Edits to a nanobody against a Propionispira PRD domain-containing protein

The target is a PRD domain-containing protein from Propionispira: MKTKVLQQILRDASLDAEGNVLLKKTLDDIEEILIDTRNCIPDERYLAVGHHMAEVIKRAQRGEVLAKIDQDTEDQIEGSYKEKSRNILTSLKSLGDTTTSSSEIILLAIHLQCASNGF

The starting nanobody, numbered sequentially along its chain: QVQLVESGGGLVQAGGSLRLSCAASGSIDLVINYGWYRQAPGKQRELVAAILLFGRLKYADSVKGRFTISRDNAKNTVYLQMNSLKPGDTAVYYCNLLLIENSQLKNYWGQGTQVTVSS

All structures and effects on binding here are computed, not measured, and reflect how a structure prediction model rates the interface.

What follows from N to L at position 33, L to Q at 53 and S to Q at 103? The binder's N33 in CDR1 and the backbone of L53 in CDR2 hydrogen-bond to target Q76, and L53 also rests against C114. In CDR3, S103 hydrogen-bonds to target H52 and R59 and lies against E55. The variant comes out far behind the starting design in the prediction. It has no reliable pose, so its contacts cannot be read. Lost hydrogen bonding, a polar group in place of a greasy one, or crowding at 103 could each be responsible.

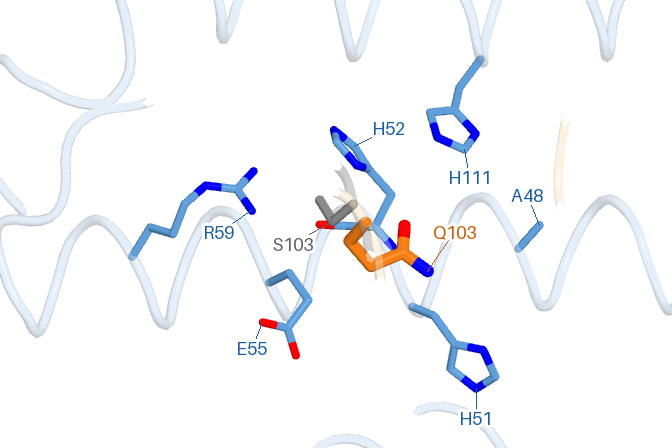
S to Q at position 103 near target H52, E55 and R59, with the old side chain gray, the new one orange and target residues blue. The close-ups each come from a single predicted structure, whose polar contacts are dashed; the text goes by what most predictions agree on, which may be fewer bonds.

How does the design respond to D to V at position 29 with L to N at 52? The binder's D29 in CDR1 forms a salt bridge with target R45, and L52 in CDR2 lies against Q76. Predicted affinity is about the same, and the start remains the running best. V29 only grazes target R45, A48 and H111. N52 gains a hydrogen bond to Q76, while binder N33 and L53 lose theirs, suggesting a trade of partners with little net gain.

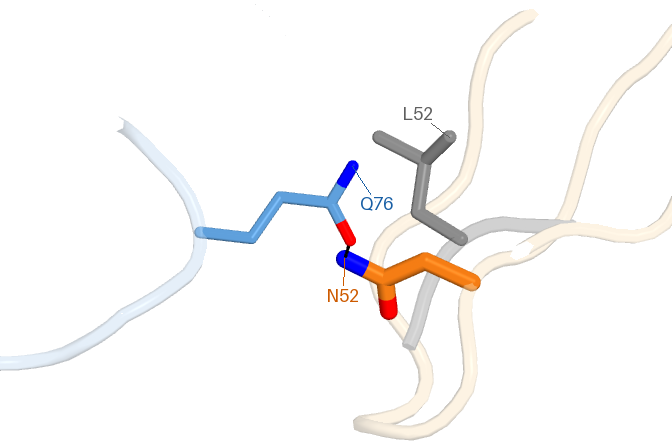
L to N at position 52, beside target Q76.

What about G to D at position 55 alone? This CDR2 glycine has no steady contact with the target. The modelled interface improves, and the variant becomes the running best. D55 just brushes target F119, and binder L53 loses its contact with C114. These contacts do not explain the gain, which might come from restraining a flexible loop.

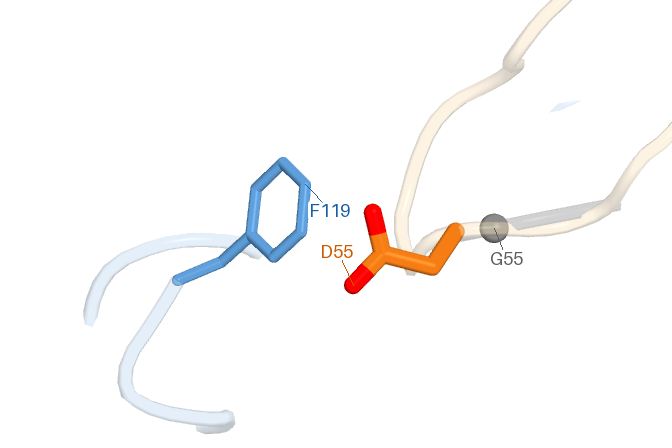
G to D at position 55, near target F119.

Where do L to R at position 30, F to W at 54 and D to I at 55 lead? The binder's L30 in CDR1 touches target C114, F54 lies across Q113, C114, N117 and F119, and D55 skims F119. Predicted affinity is much lower, so the edits are dropped. R30 sits close to target R45, a pairing of positive charges. W54 contacts I110 and C114, I55 settles against F119, and binder L53 loses its backbone bond to Q76. Repulsion and an oversized ring are both plausible causes, though neither is isolated.

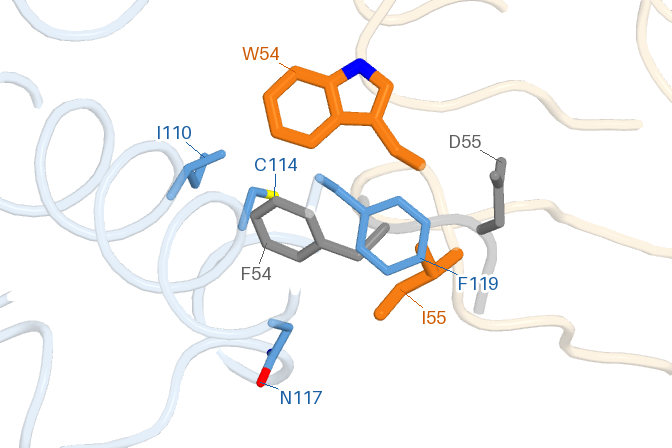
F to W at position 54 and D to I at 55 near target I110, C114, N117 and F119, with the old binder laid onto the new pose.

What is the effect of L to S at position 52 and S to K at 103? The binder's L52 rests on target Q76, while S103 bonds to H52 and R59 beside E55. The modelled interface deteriorates sharply, and the running best stands. No dependable pose emerges. Serine offers less packing surface at 52, and a long, positive lysine may fit poorly beside target R59, even with acidic E55 nearby.

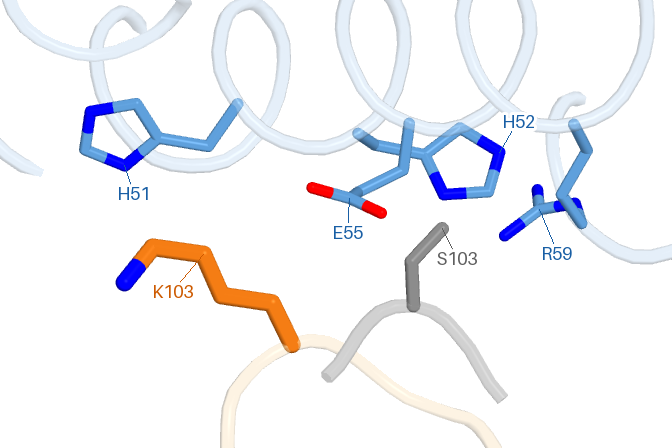
S to K at position 103, with target H51, H52, E55 and R59.

How do F to L at position 54, N to D at 102 and Q to R at 104 fare together? The binder's F54 covers target Q113, C114, N117 and F119. In CDR3, N102 has no lasting contact and Q104 lightly touches target L66 and L107. This variant comes out ahead in the prediction, and all three edits carry forward. L54 keeps Q113, N117 and F119, and neighboring L53 now packs against target Q76 and I110. R104 forms a salt bridge with target E64, although it also approaches positive R59 and R62. D102 grazes R59 and may soften that repulsion. Better CDR2 packing or the new charges could account for the gain.

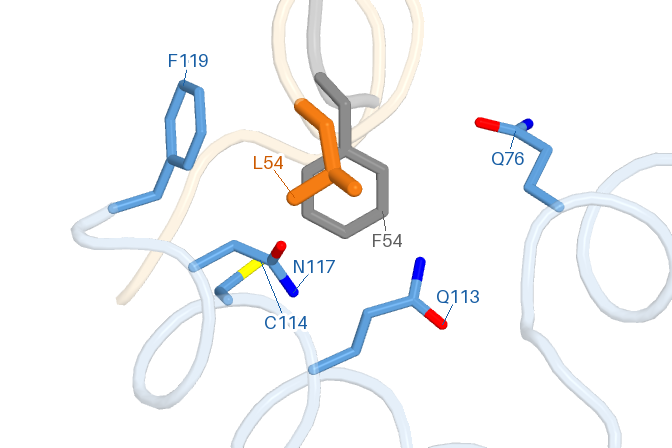
F to L at position 54, among target Q113, C114, N117 and F119.

What happens with L to G at position 52 and L back to F at 54? The binder's L52 leans on target Q76, and L54 on Q113, N117 and F119. Predicted affinity is lower, and neither edit is kept. G52 hardly reaches Q76, F54 contacts Q113, C114 and F119, and binder L53 loses its packing on Q76 and I110. Binder R56 gains a hydrogen bond to the backbone of target D75, and binder K58 a salt bridge with D72. These polar additions apparently fail to make up for looser packing.

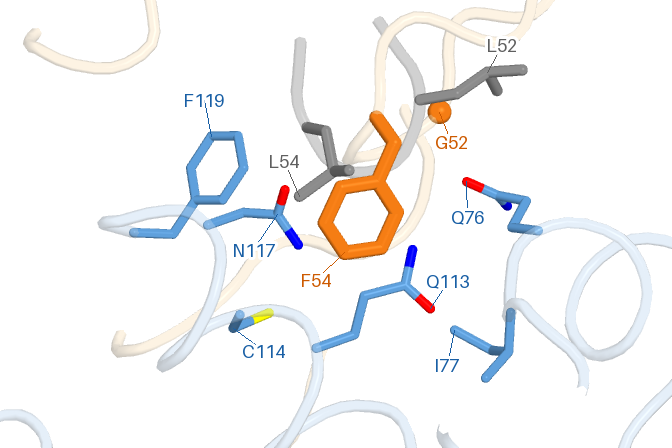
L to G at position 52 and L to F at 54, with target Q76, Q113, C114 and F119.

What comes of L to F at position 53, S to M at 103 and L to E at 105? The binder's L53 packs against target Q76 and I110, with a backbone bond to Q76. S103 touches E55 and has a backbone bond to R59, and L105 in CDR3 rests on I69. The variant falls far behind in the prediction and is set aside. Yet F53 spreads onto target I77, Q113 and C114, M103 touches H52 and E55, and E105 hydrogen-bonds to T73 and the backbone of D70. Added contacts can hide costs: the bond from 103 to R59 is gone, and E105 puts a negative charge beside oily I69 and acidic D70. Either may contribute.

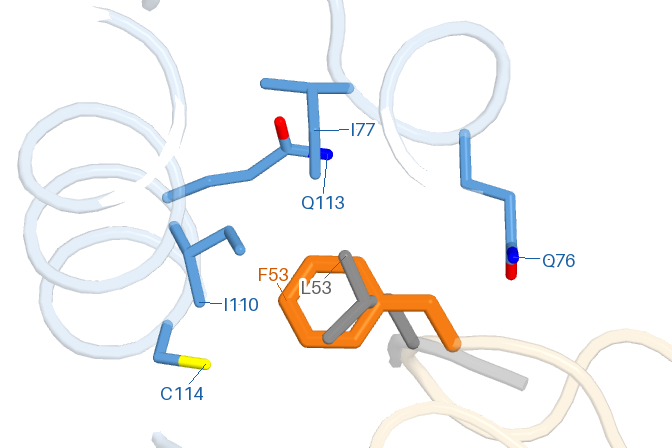
L to F at position 53, with target Q76, I77, I110, Q113 and C114.

How does L to V at position 54 do by itself? The binder's L54 contacts target Q113, N117 and F119. The modelled interface holds about level, and leucine stays. The shorter valine keeps N117 and F119 but loses Q113, and binder L53 slips off I110. A modest hydrophobic side chain seems sufficient here.

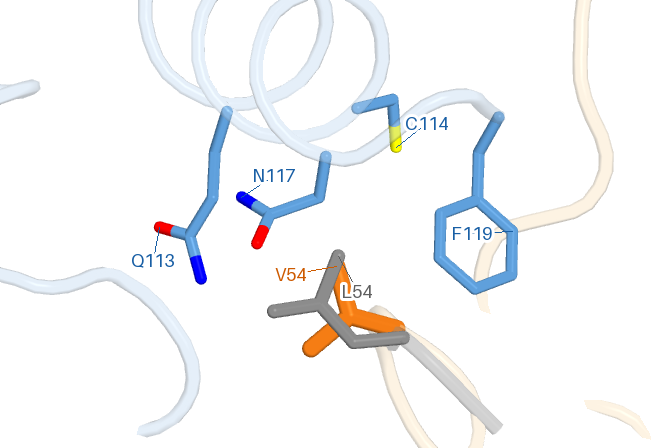
L to V at position 54, near target Q113, N117 and F119.

What results from I to S at position 32, N to Y at 33 and R to Y at 104? The binder's I32 in CDR1 lies on target I110, N33 bonds to Q76, and R104 pairs with E64. Predicted affinity is far lower, leaving the running best in place. S32 only brushes Q76, and Y33 finds no steady partner. Y104 lies along target R59, E64 and L66 and hydrogen-bonds to R62 and E64. Losing both CDR1 contacts is a likely cost, though the missing salt bridge may matter too.

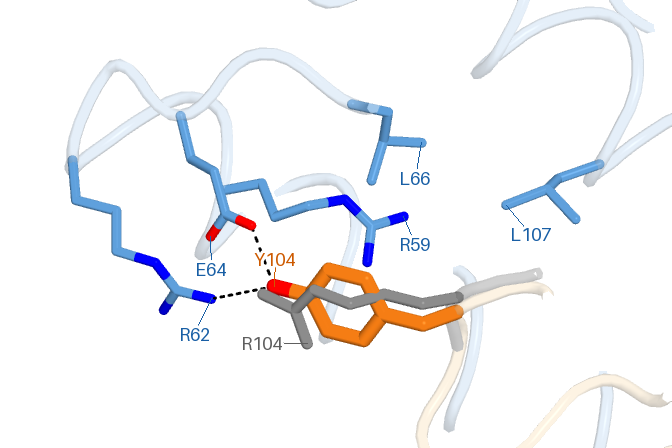
R to Y at position 104, with target R59, R62, E64 and L66.

What does L to D at position 30 do alone? The binder's L30 sits against target C114. The variant comes out about even in the prediction and is not adopted. D30 barely reaches target R45. Binder I32 loses I110, but binder L105 picks it up and I100 gains H111, so redistributed packing may cover the loss. Unlike arginine, aspartate brings no repulsion from R45.

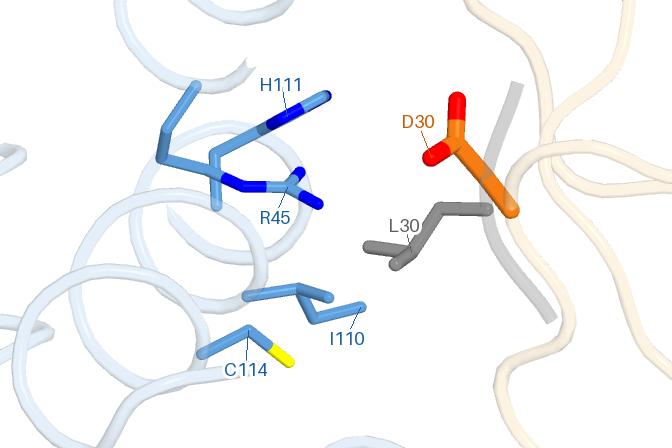
L to D at position 30, near target R45, I110, H111 and C114.

How do I to V at position 32, N to T at 33 and L to K at 98 turn out? The binder's I32 touches target I110, N33 bonds to Q76, and L98 in CDR3 rests on T73. Predicted affinity hardly moves, so the running best is unchanged. V32 and T33 preserve their predecessors' contacts, as suits similar chemistry. K98 makes a salt bridge with target D70 and a hydrogen bond to T73, perhaps only repaying the cost of shedding water from its charge.

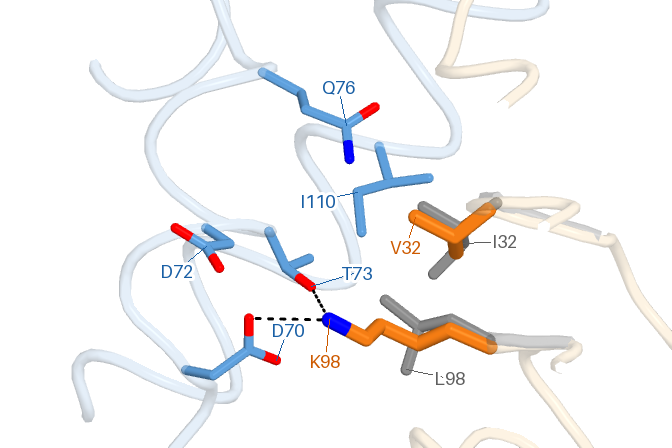
I to V at position 32 and L to K at 98, with target D70, T73 and I110.

What follows I to L at position 28 with S to G at 103? The binder's I28 in CDR1 has no steady target contact, while S103 touches target E55 and bonds to R59 through its backbone. The modelled interface improves, making this the running best. L28 still has no regular partner, and G103 keeps the backbone bond. Binder L30 gains target I110 and H111, and I32 gains T73 as L98 loses its packing there. Removing the side chain at 103 may let the binder seat better, consistent with the poor predictions for variants carrying Q, K or M there, but an indirect effect of L28 remains possible.

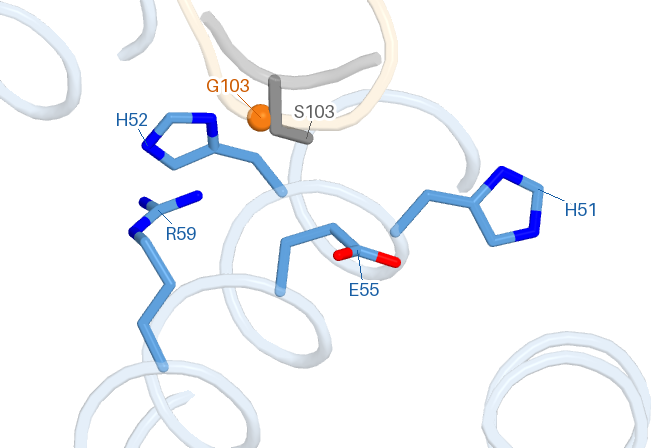
S to G at position 103, with target H51, H52, E55 and R59.

What is the result of D to G at position 29? By now the binder's D29 only skims target R45. Predicted affinity is essentially unchanged, and aspartate stays. G29 makes no steady contact, suggesting that this side chain contributes little in the current pose.

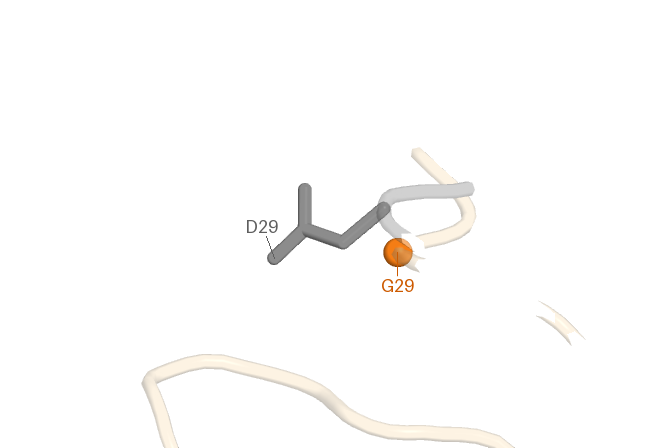
D to G at position 29, with no target residue close enough to be drawn.

Where do D to V at position 29, L to R at 53 and L to V at 105 leave the design? The binder's D29 grazes target R45, L53 holds Q76 and I110, and L105 touches I69. The variant lands far behind in the prediction and is discarded. Its pose is too uncertain to interpret. Since V29 was tolerated earlier, suspicion falls on placing a charge near hydrophobic I110 or shortening the side chain that reaches I69.

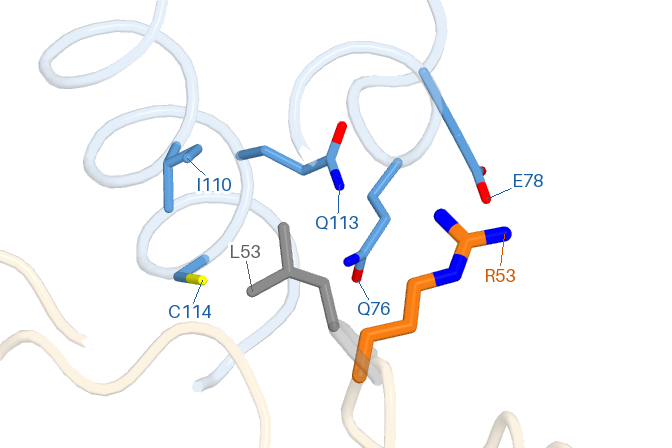
L to R at position 53 near target Q76, E78, I110 and C114, with the variant laid onto the earlier design's pose.

What about N to T at position 33, L to K at 98 and N to E at 107? The binder's N33 bonds to target Q76, L98 now barely meets T73, and N107 in CDR3 has no stable contact. The modelled interface is much the same, and the edits are not kept. T33 retains the Q76 bond, K98 again engages target D70 and T73, and E107 finds no partner. Once more, the added salt bridge brings no evident gain.

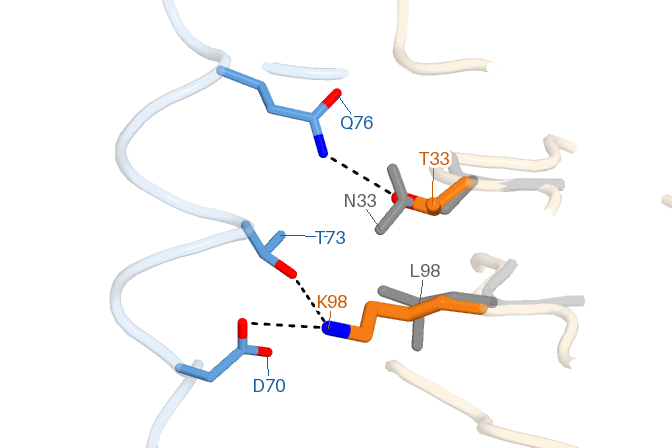
L to K at position 98 and N to T at 33, with target D70, T73 and Q76.

The best design overall carries I to L at position 28, F to L at 54, G to D at 55, N to D at 102, S to G at 103 and Q to R at 104. It comes out far ahead of the start, with a confidently predicted interface.

Its sequence is: QVQLVESGGGLVQAGGSLRLSCAASGSLDLVINYGWYRQAPGKQRELVAAILLLDRLKYADSVKGRFTISRDNAKNTVYLQMNSLKPGDTAVYYCNLLLIEDGRLKNYWGQGTQVTVSS

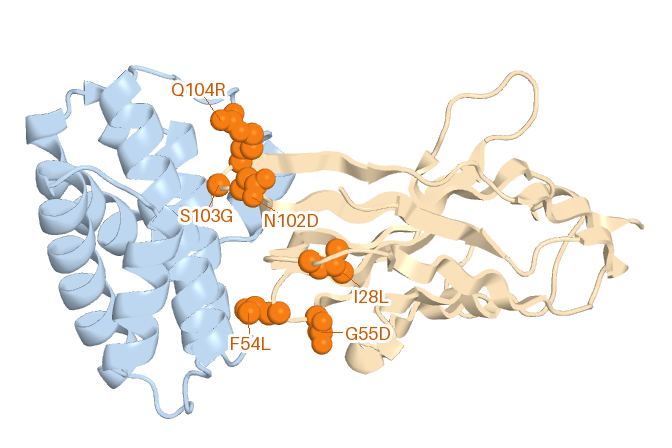
The whole final complex, with the target pale blue, the binder pale orange and side chains that differ from the start as orange spheres.

The predictions favor moderately sized hydrophobic side chains along the target's helical stretch from L107 to N117 and the adjoining F119. Binder L30, I32, L53 and I100 gather around target I110, though position 30 also tolerates aspartate. Leucine or valine suits 54, with aspartate preferred over glycine at 55. Target Q76 is best served by a small hydrogen-bonding residue at 33, N or T, together with the backbone of 53 and a side chain such as L or N at 52. In CDR3, the favored combination is aspartate at 102, glycine at 103 bonding to target R59, arginine at 104 pairing with E64, and leucine at 105 against I69.

The predictions argue against long side chains at 103, positive charge at 30 near target R45, large rings at 33 or 54, and replacing leucine at 53 or 105, although each warning rests on variants with several edits. Salt bridges from 29 or 98 appear optional, and extra contacts alone do not promise higher predicted affinity.